The target is an EF-hand domain-containing protein from Gnathostomata.

Target sequence: MNTTDGTGHLNLQEFKHLWNKIKQWKLVFTRFDTDKSSTISSFEMRNALTEAGFQLNIQLYDIICMRYANEHMELDFDSYISCLVRLEGMFRAFKAFDRDGDGLIKLNVFQWLQLTMYA

Starting minibinder sequence: MSAREREEARRAMRVLLRNAEEIARSPSGTITLSPHEFIEVQESGEILRELGLYPEFLRRALRILQ

Predicted starting complex, target first:
């Protein structure tokens, strides 16, 4: 559960929506964990994230792997779910800043610095 | 600091300092971010804070921004 916008509250309907997403993401993980090791490789992770609804470019994928994968470049289920919850929250936060809905936000230096401080 | 952490720090520093250069070159003093870039900035900031390098980033960024 991730509330990244600083308001700190998540209503009951938002919680139920996230819970349903987590159940779907568990099914995706299980499908890619074909050897039943309870981990997925970095290649499997990219495909699993795509199937879970996250389309990442290579640069962001590299950062995500460094943050969430272990030293063998694999993710266990807890790390996989943590990654998806954070990504969901961050894309939701972006949409809240994107008033025009054009897929871009424009920040001055102070807003940009604030973004680096409150990750 | 481990080798993995040094690589994380180097990558995070590069991302954010290139942002500072873009802001400095912008006629309006702004940067435009896609969703992926927005996430990248947040993750990079978190990495530098966790590794104790945010003060060094800030000093270098302010030098670029003058």
């Amino acid at each position: 559960m991730n509330t990244t916008d600083g308001t700190g509250h998540l209503n009951l309907q938002e919680f139920k929506h996230l819970w349903n997403k987590i159940k779907q993401w568990k099914l995706v993980f299980t499908r890619f964990d074909t050897d039943k090791s309870s981990t997925i490789s970095s290649f499997e992770m990219r495909n699993a994230l795509t199937e879970a609804g996250f389309q990442l470019n290579i640069q962001l994928y590299d950062i995500i792997c460094m943050r969430y994968a272990n030293e063998h470049m694999e993710l266990d289920f807890d790390s996989y779910i943590s990654c998806l919850v954070r990504l969901e929250g961050m894309f939701r936060a972006f949409k809240a800043f994107d008033r025009d809905g054009d897929g871009l936000i424009k920040l001055n230096v102070f807003q940009w610095l604030q973004l680096t401080m409150y990750a | 600091m481990s080798a993995r952490e040094r690589e994380e720090a180097r990558r995070a520093m590069r991302v954010l300092l290139r942002n500072a250069e873009e802001i400095a070159r912008s006629p309006s003093g702004t940067i435009t971010l896609s969703p992926h870039e927005f996430i990248e900035v947040q993750e990079s900031g978190e990495i530098l804070r966790e590794l104790g390098l945010y003060p060094e980033f800030l000093r270098r960024a302010l030098r670029i921004l003058q």

All structures and binding outcomes here were computed by a model, and none was measured experimentally.

## Variant 1: E7Y/T32V

The binder's E7, in helix 1, lay against target M66, and its strand residue T32 against target L104. The pair of swaps came out ahead in the prediction and became the running best. Y7 stayed on M66, while V32 also reached target K106. Valine suits a strand and tyrosine offers methionine a broad face, so either may have contributed.

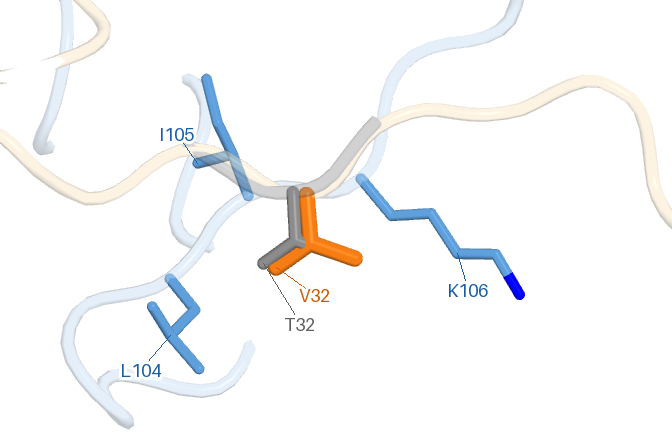
T32V beside target L104, I105 and K106, with the old side chain gray, the new one orange and the target's residues blue. Throughout, dashed lines are the polar contacts of just the one model drawn; the text counts only contacts that most of the models share.

## Variant 2: L16K/E50Q

Binder L16, in helix 1, rested on target T116, and E50, in helix 2, formed a salt bridge with target R67. The predicted effect was negative, and both swaps were dropped. K16 only grazed the target, and neutral Q50 could not keep the salt bridge. Either loss could account for the result.

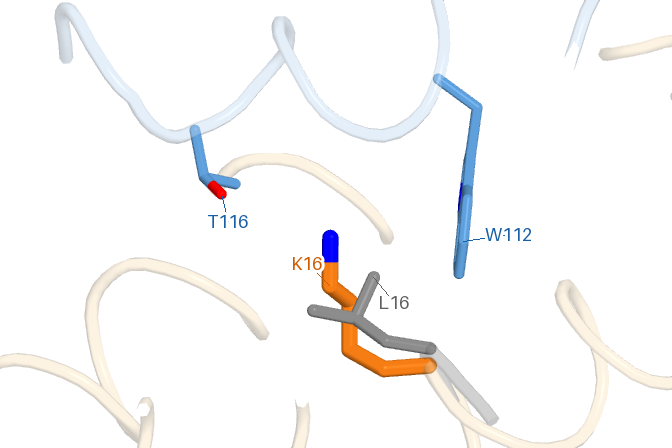
L16K with target W112 and T116.

## Variant 3: S34M/L58I

The binder's loop residue S34 brushed target F94, G103 and L104, while L58, in helix 3, hardly reached target L113. The calculation disfavored the variant, which was set aside. M34 gained packing against L104 and I58 remained peripheral. Binder I31 lost target W112, perhaps reflecting a shifted fit.

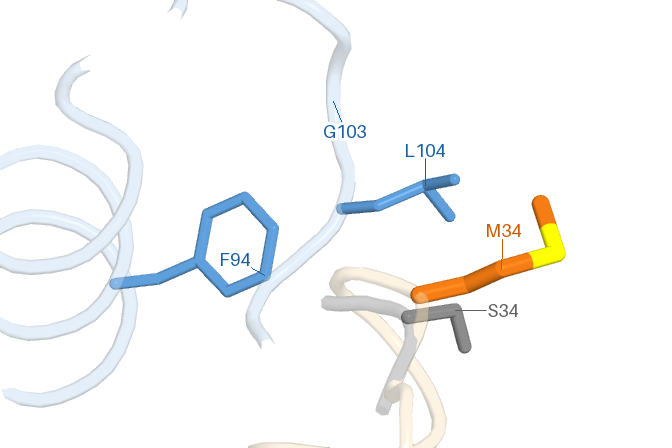
S34M with target F94, G103 and L104.

## Variant 4: I31V/E43I

Binder I31 paired its strand backbone with target L107 and touched W112. E43, in helix 2, lay against target I63, R86 and M90, with salt bridges to R67 and R86. These swaps were expected to help and joined the running best. V31 kept its contacts, while I43 gave up the salt bridges and nestled against I63, R67 and M90. This largely nonpolar patch may suit isoleucine better than a charge, though neither swap was tried alone.

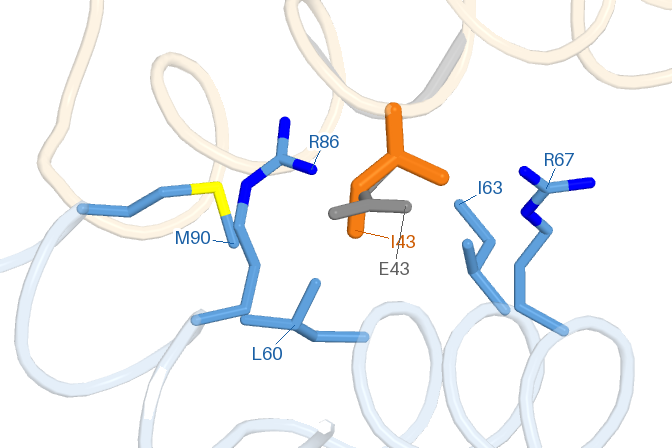
E43I among target L60, I63, R67, R86 and M90.

## Variant 5: Q42M

The binder's Q42, in helix 2, sat among target M90, L115 and A119. The calculation favored the swap, and it was carried forward. M42 touched the same residues, so the gain probably came from replacing a polar amide with a flexible, nonpolar chain in hydrophobic surroundings.

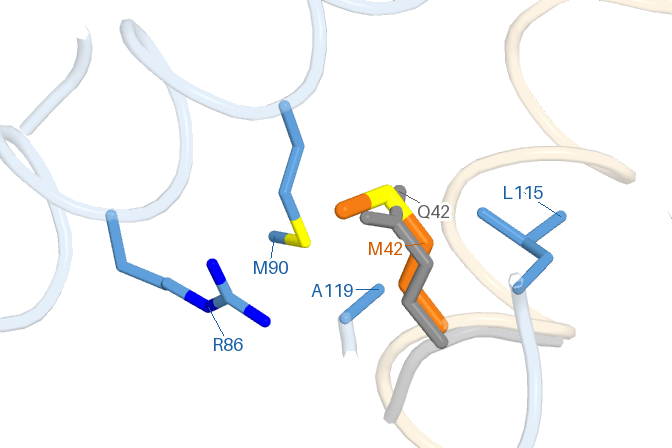
Q42M with target R86, M90, L115 and A119.

## Variant 6: N19Q/I23M

In the binder's helix 1, N19 hydrogen-bonded to target W112, and I23 touched both V109 and W112. The prediction was about level with the running best, which stayed. Q19 and M23 reproduced those contacts, consistent with their similar chemistry.

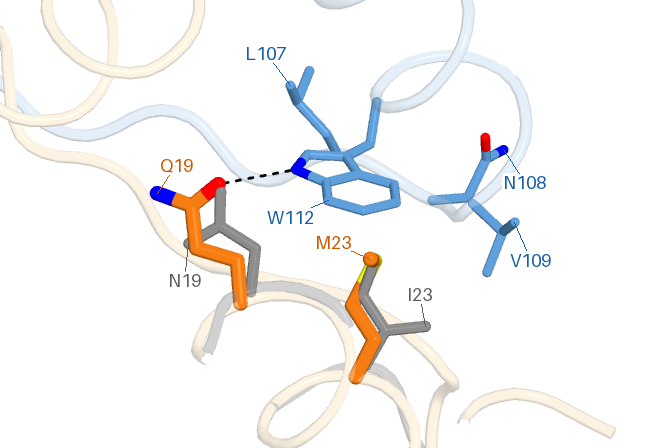
N19Q and I23M near target V109 and W112.

## Variant 7: I23M

This time only binder I23, against target V109 and W112, was replaced. The predicted effect was negligible, and isoleucine was retained. M23 covered the same residues, suggesting that either nonpolar shape fitted.

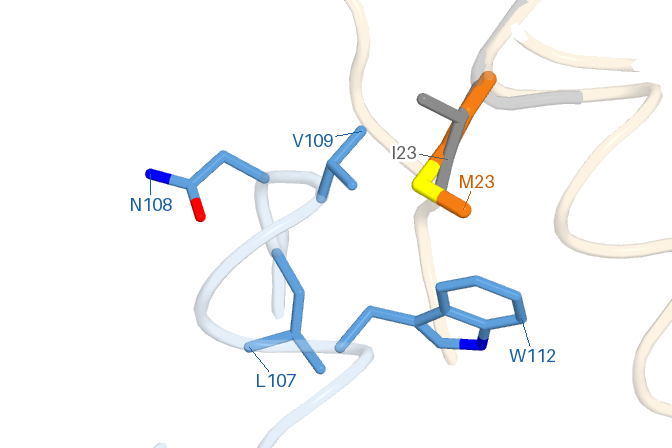
I23M near target V109 and W112.

## Variant 8: E50D

Binder E50 held the salt bridge to target R67. Shortening it made little difference to the prediction, so glutamate remained. D50 still paired with R67, which suggested some freedom in length when the charge was preserved.

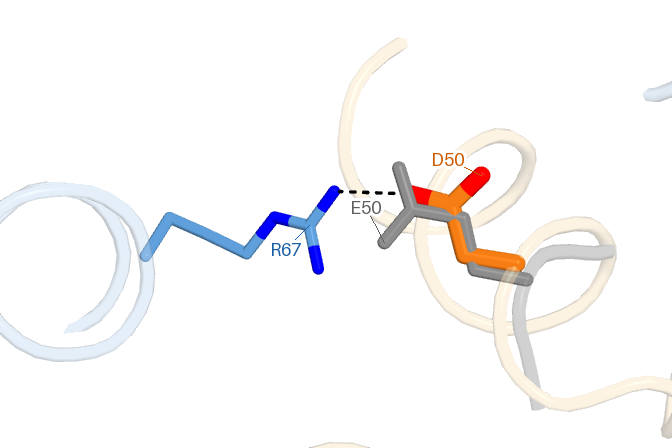
E50D with target R67.

## Variant 9: R11E/F38Y

The binder's R11, in helix 1, formed a salt bridge with target D62, hydrogen-bonded to the Q59 backbone and touched I63. F38, in helix 2, sat among target A93, F94, F97, I105 and L115. The variant came out behind in the prediction and was discarded. E11 had no lasting contact, and Y38 lost F97. Both charge reversal beside D62 and a hydroxyl in a hydrophobic pocket were plausible causes.

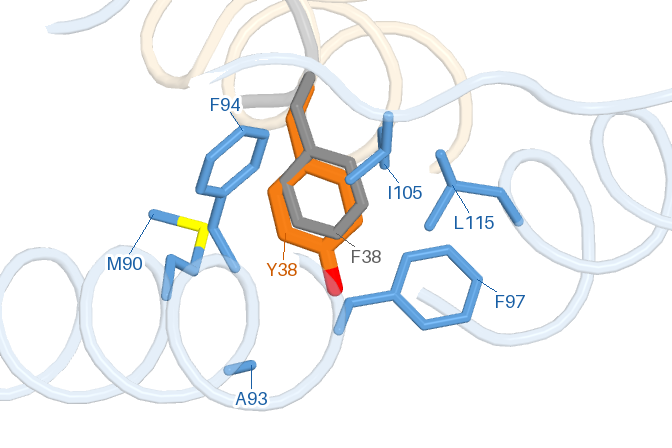
F38Y among target A93, F94, F97, I105 and L115.

## Variant 10: E8K/A20E

In helix 1, binder E8 touched target M66 and A20 touched target W112. The calculation showed no clear preference, and neither swap was kept. K8 and E20 retained those partners, perhaps because both positions left room for a charged tip to reach water.

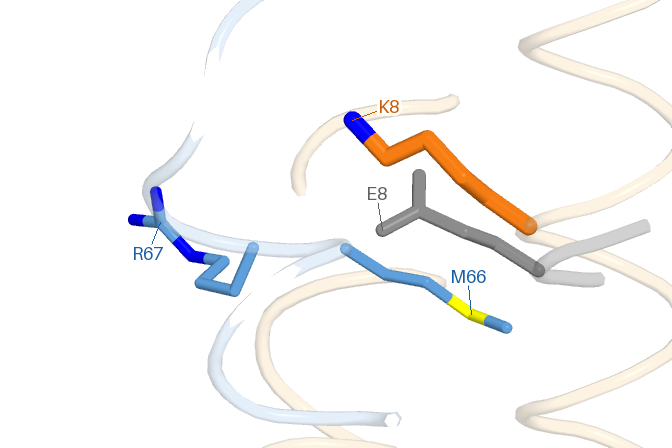
E8K with target M66 and R67.

## Variant 11: Y7R/F38V

Binder Y7 lay on target M66 and, in the running best, hydrogen-bonded to D62. F38 occupied the hydrophobic pocket. The predicted effect was strongly negative, and both swaps were rejected. R7 lost the hydrogen bond and scarcely met M66, while V38 no longer reached target A93 or F97. An underfilled pocket was a likely cause, although Y7R may have shared the cost.

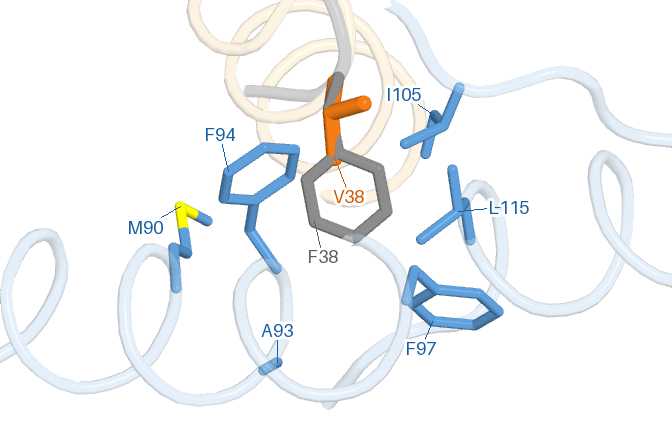
F38V among target A93, F94, F97, I105 and L115.

## Variant 12: E50W

The swap replaced the binder glutamate paired with target R67. It came out far behind in the prediction, so E50 stayed. W50 found no stable partner, and binder I47 also lost R67. With aspartate tolerated and the glutamine variant disfavored, this pointed to a need for negative charge, with tryptophan's bulk possibly adding to the penalty.

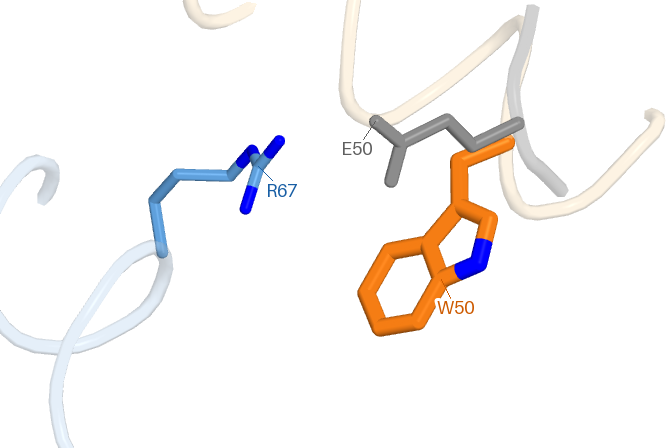
E50W with target R67.

## Variant 13: R49M

Binder R49, in helix 2, hydrogen-bonded to the backbone of target T116 and M117 and lay against M117. The swap was expected to hurt and was not adopted. M49 preserved the packing but could not donate those hydrogen bonds, which probably anchored the binder to the end of this target helix.

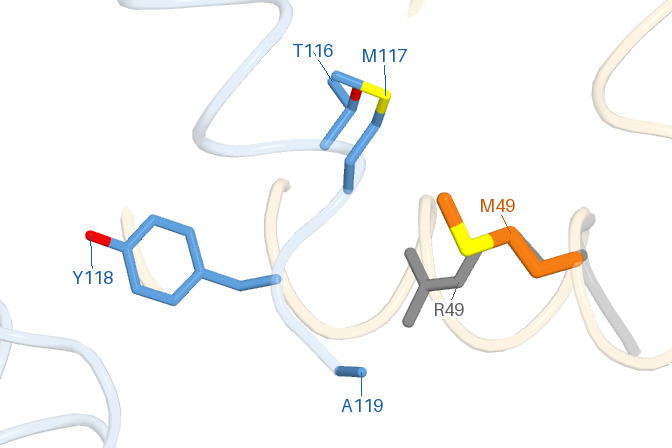
R49M beside target T116, M117, Y118 and A119.

## Variant 14: R4M/T30L

The binder's R4, in helix 1, hydrogen-bonded to the backbone of target M66, A69 and N70. Its loop residue T30 touched target K106, L107 and N108. The calculation disfavored this pair, leaving the running best unchanged. M4 kept only packing on M66, and L30 lost K106. The missing hydrogen bonds may have mattered, but the swaps were not separated.

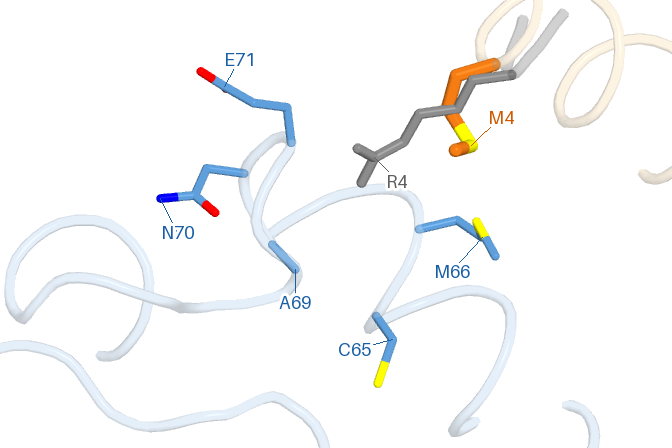
R4M with target M66, A69 and N70.

## Variant 15: R11E

Binder R11, which engaged target Q59, D62 and I63, was now changed alone. The prediction hardly moved, and arginine was kept. E11 lost all lasting contact, so that salt bridge appeared dispensable. By inference, F38Y was the likelier cause of the decline in variant 9.

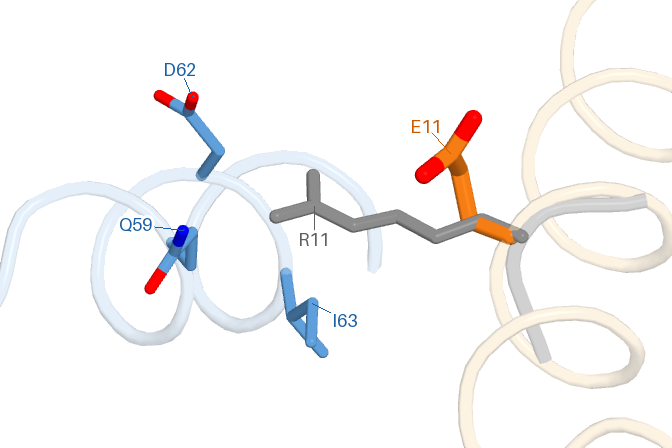
R11E with target Q59, D62 and I63.

## Variant 16: E8M/F57I

Binder E8 touched target M66, while F57, in helix 3, rested on target W112, L113 and T116. The predicted effect was neutral, and the variant was not carried forward. M8 added packing with target R67, while I57 came away from the target. The changes may have offset each other, or both may have mattered little.

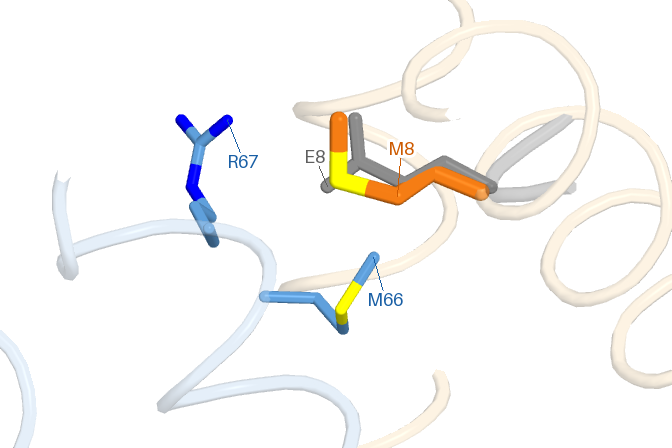
E8M with target M66 and R67.

## Variant 17: P35A/E46K

In helix 2, binder P35 lay against target F91 and F94, and E46 formed salt bridges with target R67 and R86. The variant roughly tied with the running best in the prediction and did not replace it. A35 kept both aromatic partners, while K46 put a positive charge near R86. The contacts did not explain why that was tolerated.

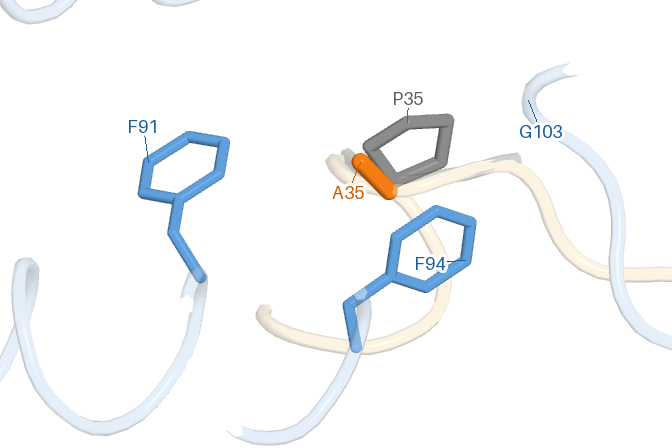
P35A with target F91, F94 and G103.

## Variant 18: S34Y/R49E

Binder S34 only skimmed target F94, G103 and L104, while R49 bonded to the backbone of target T116 and M117. The swaps were expected to hurt and were dropped. Y34 leaned on L104, but E49 had no persistent contact. As with R49M, losing the hydrogen-bond donor probably cost something, though enlarging position 34 may also have contributed.

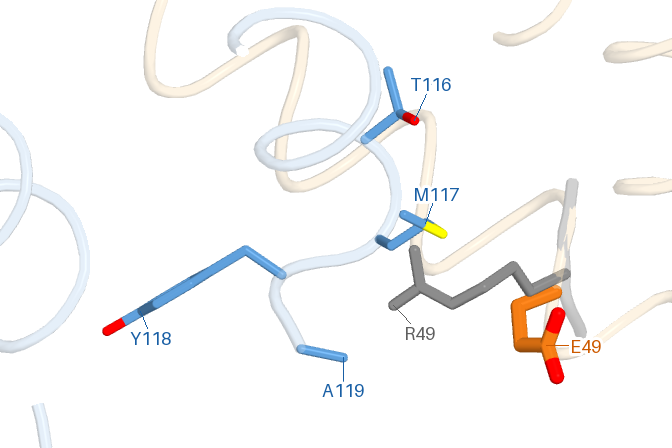
R49E beside target T116, M117, Y118 and A119.

## The final design

Variant 5, carrying E7Y/I31V/T32V/Q42M/E43I, was the best overall. It came out far ahead of the start in the prediction, with a confidently modelled interface.

Final sequence: MSARERYEARRAMRVLLRNAEEIARSPSGTVVLSPHEFIEVMISGEILRELGLYPEFLRRALRILQ

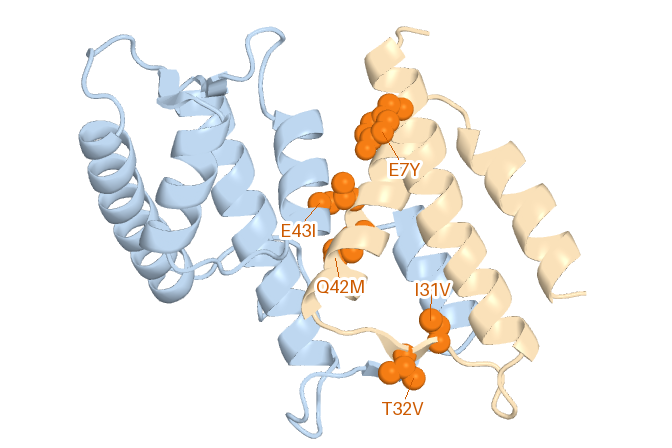
The final complex, with the target pale blue, the binder pale orange and the side chains that differ from the start as orange spheres.

## What the predictions favored

The predictions favored a nonpolar center on binder helix 2: methionine at 42 against target M90, L115 and A119, and probably isoleucine at 43 against I63 and M90. Phenylalanine appeared best at 38, in the pocket around target F94 and F97, though its replacements came only in paired swaps. Alongside, binder residues 31 and 33 paired their backbones with target L107 and I105. Valines at 31 and 32 and tyrosine at 7 belonged to favored pairs.

The clearest polar preferences were an acid at binder 50, facing target R67, and arginine at 49, bonding to the backbone of target T116 and M117. R4 may have played a similar anchoring role. Binder positions 8, 11, 19, 20, 23, 35, 46 and 57 tolerated the swaps tried, several only in pairs, so not every salt bridge appeared necessary.

The calculations argued against removing the acid at 50 or the arginine at 49 and, less certainly, against shrinking or adding a hydroxyl to F38, enlarging S34 or placing lysine at 16.